The target is a bacterial TPM domain-containing protein.

Target sequence: MAIERSSSPEKFFTDDEKSHIVKAIQEAEKKTSGEIRIHMEEKAGEDIYKRAIRIFEKIGMTRTVNRNGVLIYLATGSRQFVILGDKGINEVVSQNFWEDVVRLMTDFFKSGKFCEGVCEGIRLIGEKLKDHFPYQTDDINELSDDISISEK

Starting binder sequence: QDDIFPFDAALKQHKGSDGEIYFYIIVQTKDGTVIIIGELYVDADEDEQEEVKERYERLYEKLKKELEEEQ

Computed backbone of the complex, before any changes:
Amino acid sequence: MAIERSSSPEKFFTDDEKSHIVKAIQEAEKKTSGEIRIHMEEKAGEDIYKRAIRIFEKIGMTRTVNRNGVLIYLATGSRQFVILGDKGINEVVSQNFWEDVVRLMTDFFKSGKFCEGVCEGIRLIGEKLKDHFPYQTDDINELSDDISISEK
Amino acid sequence: QDDIFPFDAALKQHKGSDGEIYFYIIVQTKDGTVIIIGELYVDADEDEQEEVKERYERLYEKLKKELEEEQ
């Protein structure tokens, strides 16, 4: 029986898949002081880029000490995703950093491997951030690891 | 030093491992944030490559205009 993907953000991933995504965040954050978060909603509206910025601020991503937060935003009904990297990252990385991530994730998504694409994207981000923002044993998790979901 | 473009947007295409072309838009804001908008392929049978290209071109033109107005 084939599993149909819902456009609903609450049902797009199974509970097991959500657990894998949270675990991938936790594993990546063992390597870097950067914070990585997932936000999901059904439709992004007219201005997806402005929506992603607004969510980034709303969930507290700008409160990292080094401005090194990364948001992966999934609009499951609009069929788009957004990666947003805060200014602290972009002062030290090249555009290839982000292009590598988006190309990797898109290859998985094209194959229908959505959970794997998100998890591998998170892992690659963590590896790339480690070079500039290595994890320190006294780091405090500045943000919640849970998947964030909006009704809209 | 590298490919960090000034406060602007670029429409990109990438040939995937499956040989298909897909699109993304990369934006750098005034504040130094980088934002990438990519395709989430939840139902490949519904999206023709030409329709996707046109959708991303329209989004790109809209973003370029909005970035110019914010300056």

All structures and outcomes here are computed predictions about the binding interface, not measurements.

Q: What do E20→V, Y24→G and Y41→L do to the starting binder?

A: They cause a large predicted loss, with no reliable binding pose. Glycine cannot replace binder Y24's hydrogen bonds to target E99 and R103, nor valine E20's salt bridge to target K110. Either may contribute. The starting binder remains the working design.

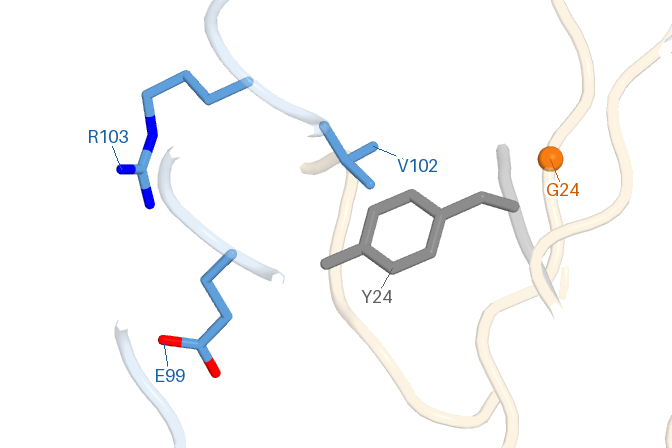
Y24→G near target E99, V102 and R103, with the old side chain gray, the new one orange and target residues blue. In every panel, a dashed line is a polar contact in that particular model; the description keeps to bonds found in a majority of the models.

Q: How does a variant with D31→V, I37→T and E46→A fare?

A: Predicted affinity is lower. Binder positions 31 and 46 had little contact to lose. In the binder's third strand, T37 still meets target I48 and adds V82, but its hydroxyl may suit these nonpolar neighbors poorly.

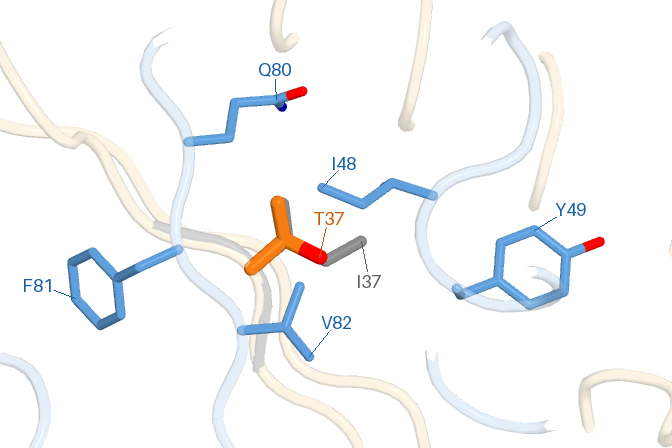
I37→T beside target I48, Y49 and V82.

Q: What follows from Y24→I, L40→Q and L59→G?

A: A large predicted loss follows, and the binder cannot be placed with confidence. Its loop residue L40 sat against target F109 and F114, a likely mismatch for polar glutamine. Glycine could also destabilize the binder's helix.

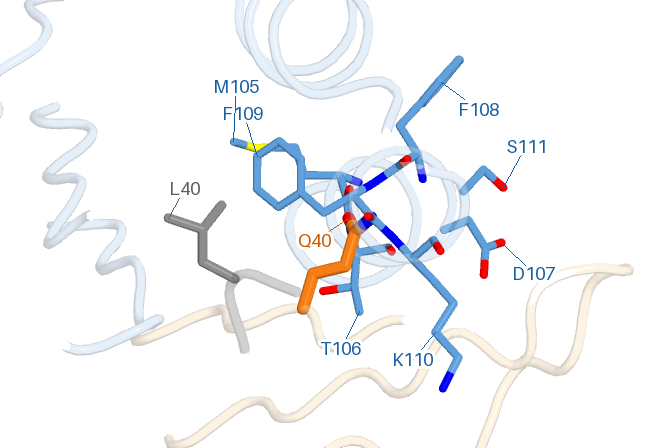
L40→Q, with the variant overlaid on the earlier pose, and target T106, F109 and K110.

Q: What is the effect of H14→Y, T33→Y and E66→F?

A: This is a predicted gain, and the variant becomes the working design. Where binder T33 touched only target L84, Y33 also reaches I53, F56, T62 and D86 and hydrogen-bonds to E57. On the binder's helix, F66 removes a negative charge near target D47 and lies against Y49, K50 and I53. Binder Y14 adds target T106. Wider burial and less repulsion plausibly help, though no substitution can be credited alone.

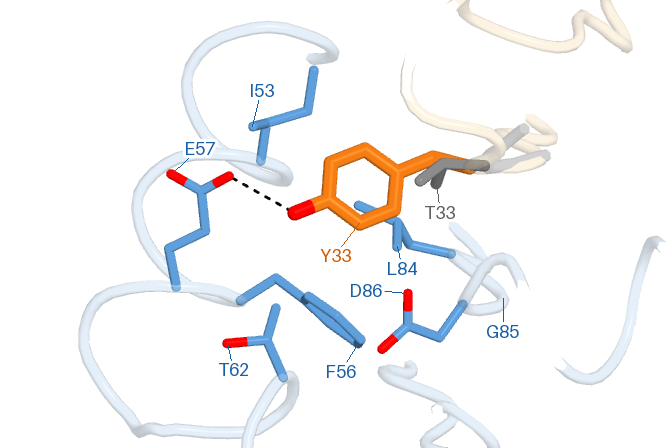
T33→Y among target I53, F56, E57 and L84.

Q: How do I26→A, L40→N and L59→V compare with that design?

A: Predicted affinity is much lower. Binder N40 keeps the backbone hydrogen bond to target R79 but loses F12, T76 and Q80, while binder A26 lets go of target Q95. Reduced nonpolar packing is a likely cause.

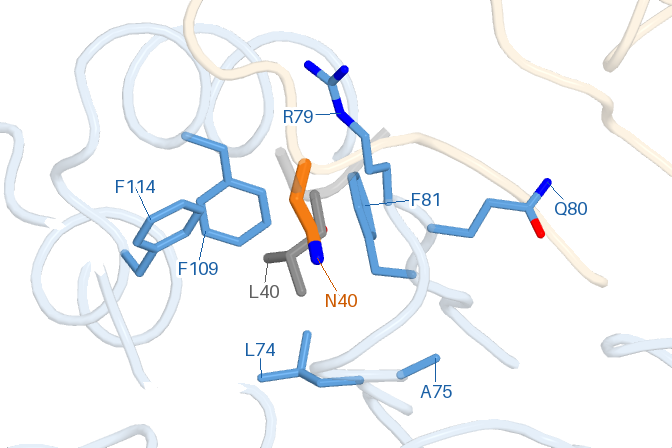
L40→N near target R79, F109 and F114.

Q: What happens with F5→Q, G32→W and I37→T?

A: The predicted loss is large, and no dependable pose emerges. The backbone of binder G32 bonded to target N90, where tryptophan may be too bulky. T37 also appeared in an earlier losing variant.

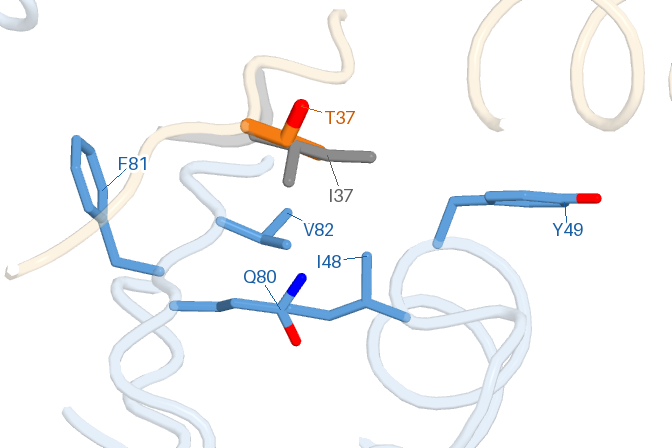
I37→T with target I48, Y49 and V82.

Q: Where do Y24→Q, E39→W and F66→T leave the binder?

A: Predicted affinity is about unchanged. Binder Q24 loses the hydrogen bonds to target E99 and R103, and T66 only grazes target Y49. The pose shifts, however, and new contacts may compensate: binder W39 meets target Q80, and binder E20 pairs with target K110. The working design stays.

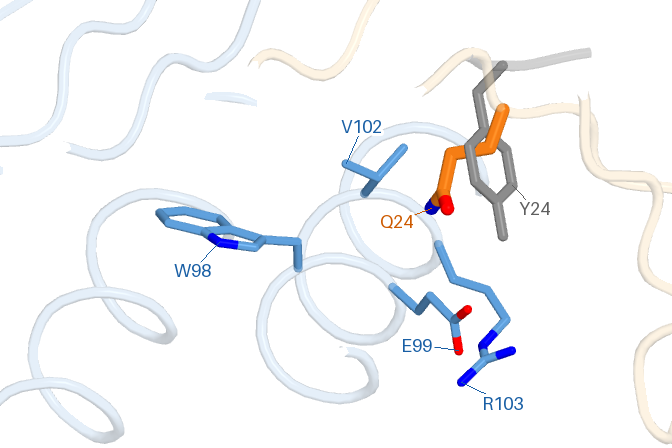
Y24→Q beside target E99, V102 and R103.

Q: What comes of S17→E, V34→L and D43→S?

A: Predicted affinity is higher, making this the working design. Binder L34 retains valine's backbone bond to target G85 and its packing against N90 and W98, perhaps filling the space better. Binder position 17 gives up its hydrogen bond to target K110, S43 makes no lasting contact, and binder Y41 gains target E4. These contacts do not clearly explain the gain.

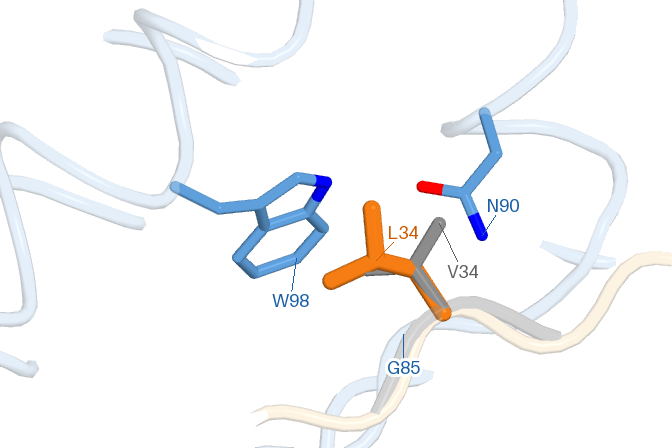
V34→L next to target G85, N90 and W98.

Q: How does the binder respond to L40→M, V42→A and A44→P?

A: It shows a predicted loss. Binder M40 keeps leucine's partners and adds target F12 and L74, so extra contacts are no guarantee. Methionine's flexibility, or proline's constraint on the loop, may carry a cost.

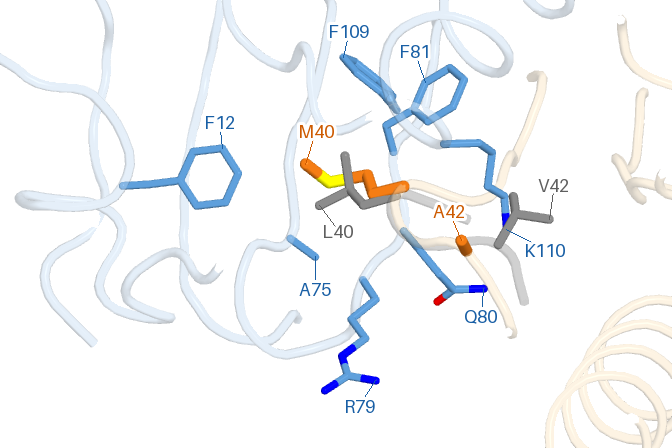
L40→M and V42→A near target F12, R79, F109 and K110.

Q: What do E20→D, L34→Q and Y41→P bring?

A: They lower predicted affinity. Binder Q34 keeps the same partners but sets a polar amide against target W98. Binder P41 trades target E4, R79, F114 and a hydrogen bond to the R5 backbone for F109 and K110. Either change could matter.

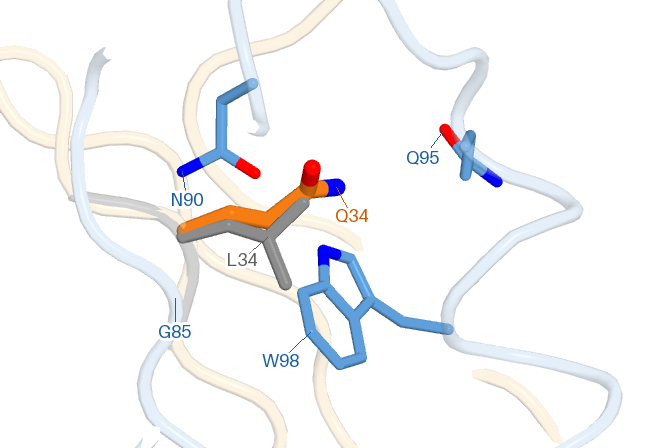
L34→Q beside target G85, N90 and W98.

Q: What about F5→E, Y33→L and K62→R?

A: The prediction is essentially level, and the variant is not kept. Binder L33 still covers target F56 and L84, suggesting that tyrosine's bond to E57 is dispensable. Binder R62 preserves the salt bridges to target E46 and D47, while position 5 releases target Q95.

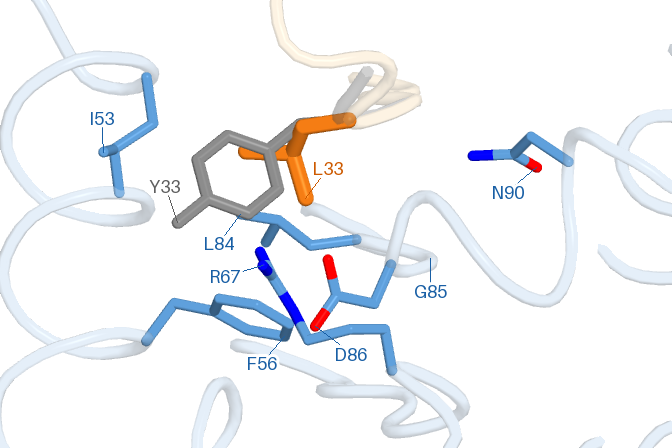
Y33→L near target I53, F56 and L84.

Q: How do E20→R, Y22→L and Y41→N turn out?

A: Predicted affinity holds about steady, so the working design stands. Binder N41 retains only target R79, and L22 only target T106. A new hydrogen bond from binder R20 to the target's K110 backbone may offset the lost aromatic packing.

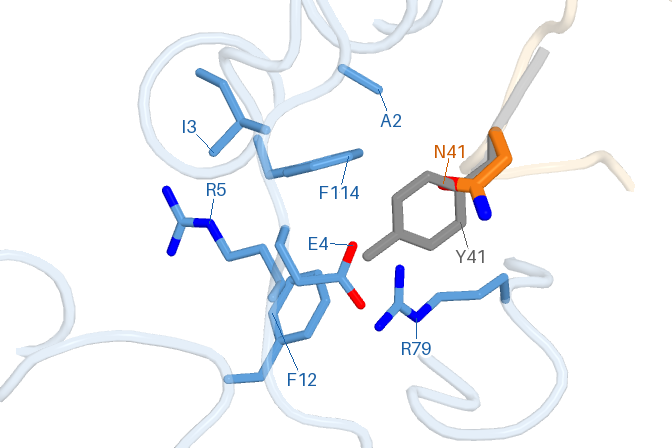
Y41→N with target E4, R5, R79 and F114.

Q: What results from L34→A, E39→A and F66→L?

A: The result is a predicted loss. Binder A34 no longer rests against target N90, and binder L66 keeps target Y49 but loses K50 and I53. Binder E39 was only loosely engaged. Since threonine at 66 was tolerated in another variant, shrinking position 34 is a reasonable suspect.

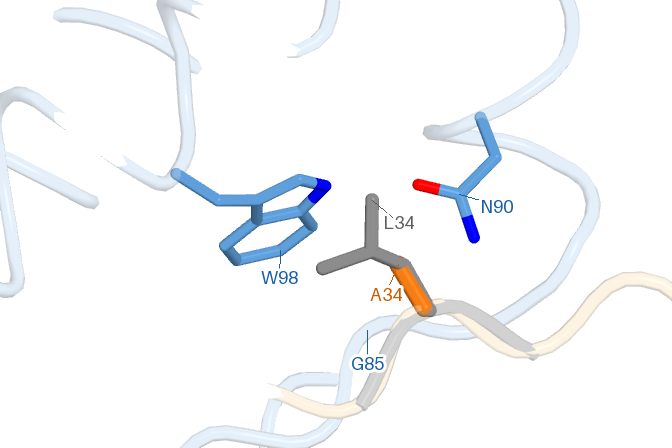
L34→A near target G85, N90 and W98.

Q: How does a variant carrying I36→P, Y41→F and F66→D do?

A: Predicted affinity falls sharply. Binder P36 retains a backbone bond to target I83, but proline lacks an amide hydrogen and may strain the strand pairing. Binder D66 gives up the packing on target Y49, K50 and I53, and binder F41 loses the hydrogen bond to target R5.

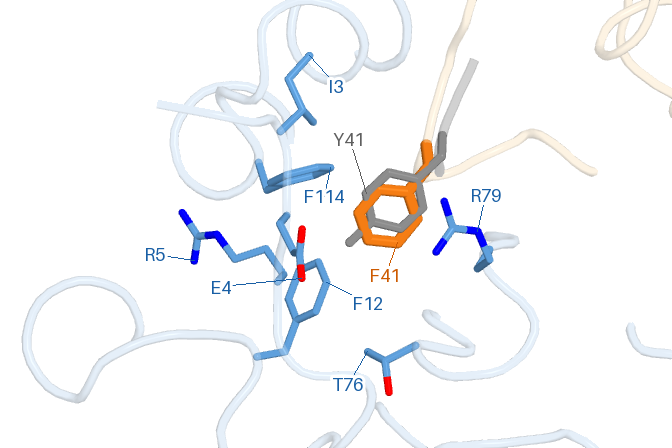
Y41→F among target E4, R5, R79 and F114.

Q: What changes with L40→T, L59→T and L63→W?

A: There is a large predicted loss. Binder T40 adds a hydrogen bond to target R79 but loses F114. Binder T59 leaves target Y49, although W63 stays against it. Replacing leucines with small polar residues probably weakens both patches.

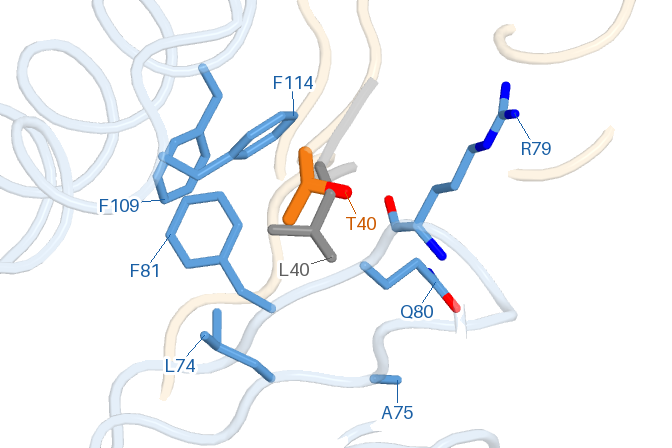
L40→T beside target R79, F81, F109 and F114.

Q: What do G38→I, Y56→H and L63→V produce?

A: Predicted affinity is lower. Binder I38 keeps its backbone bond to target F81 and adds packing on F81 and V102, yet binder positions 56 and 40 both lose target Q80. Binder V63 still meets target Y49. Added bulk at 38 may displace the adjoining loop.

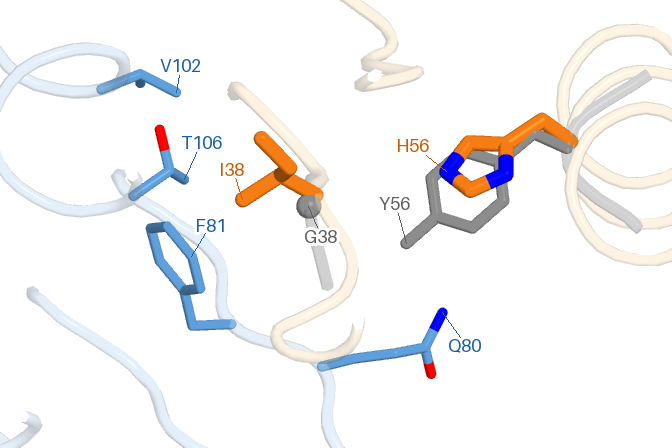
G38→I and Y56→H near target Q80, F81 and V102.

Q: What is the outcome of D31→P, Y33→E and I35→E?

A: The predicted loss is large, leaving no trustworthy pose. Binder Y33 and I35 both covered target I53 and L84. Glutamates would put charge on this nonpolar patch, near acidic target E57, which is probably unfavorable.

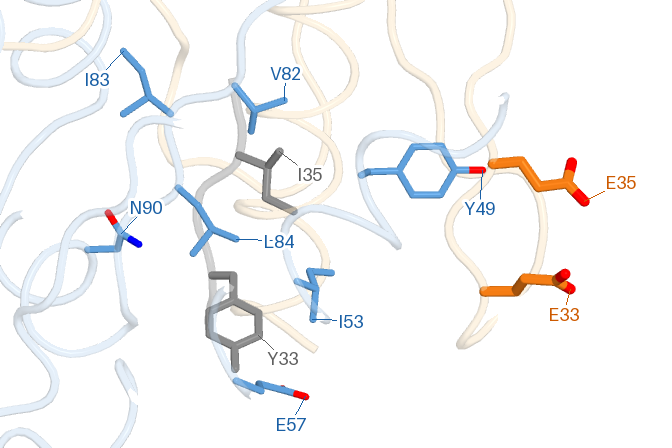
Y33→E and I35→E, overlaid on the earlier pose, with target I53, E57 and L84.

Q: How do Y22→S, G32→S and E39→M fare?

A: Predicted affinity scarcely moves, and the variant is not adopted. Binder S32 preserves the backbone bond to target N90, suggesting room for a small side chain. Binder S22 only brushes target T106, and M39 remains peripheral. New contacts from binder Q28 to target N90 and V93 may compensate.

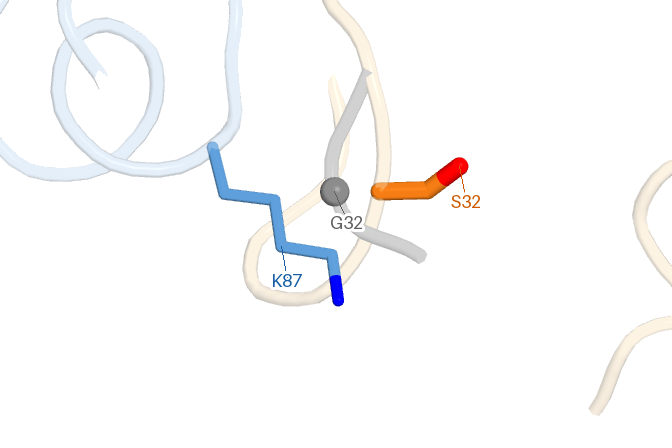
G32→S beside target K87.

The best design overall carries H14→Y, S17→E, T33→Y, V34→L, D43→S and E66→F, and has higher predicted affinity than the start.

Its sequence: QDDIFPFDAALKQYKGEDGEIYFYIIVQTKDGYLIIIGELYVSADEDEQEEVKERYERLYEKLKKFLEEEQ

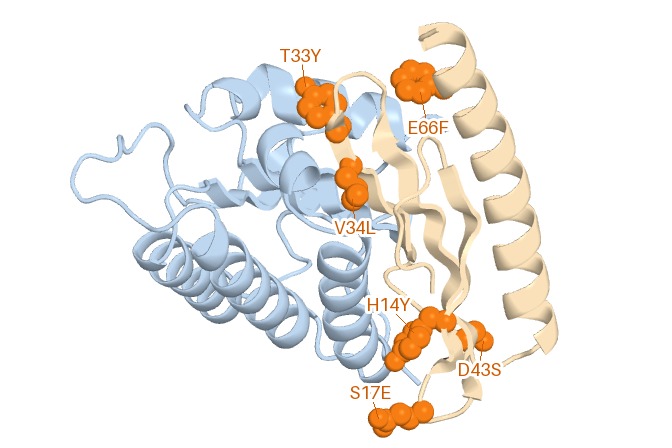
The whole final complex, with the target pale blue, the binder pale orange and side chains that differ from the start as orange spheres.

The predictions favor a binder whose backbone at 34, 36, 38 and 40 pairs with target G85, I83, F81 and R79. Side-chain preferences are inferred, since every variant combines substitutions. They point to leucine at 40 against target F109 and F114, leucine at 34 against target W98, tyrosine or leucine at 33 over target F56 and L84, and isoleucines at 35 to 37. On the binder's helix, they favor a positive charge at 62 for target E46 and D47, and nonpolar residues around target Y49.

Binder positions 5, 20, 22 and 39 appear more forgiving, while 24 and 41 give mixed results. The predictions argue against polar residues at 37 or 40, alanine or glutamine at 34, negative charge at 33, 35 or 66, bulk at 32 or 38, and proline within the pairing strand.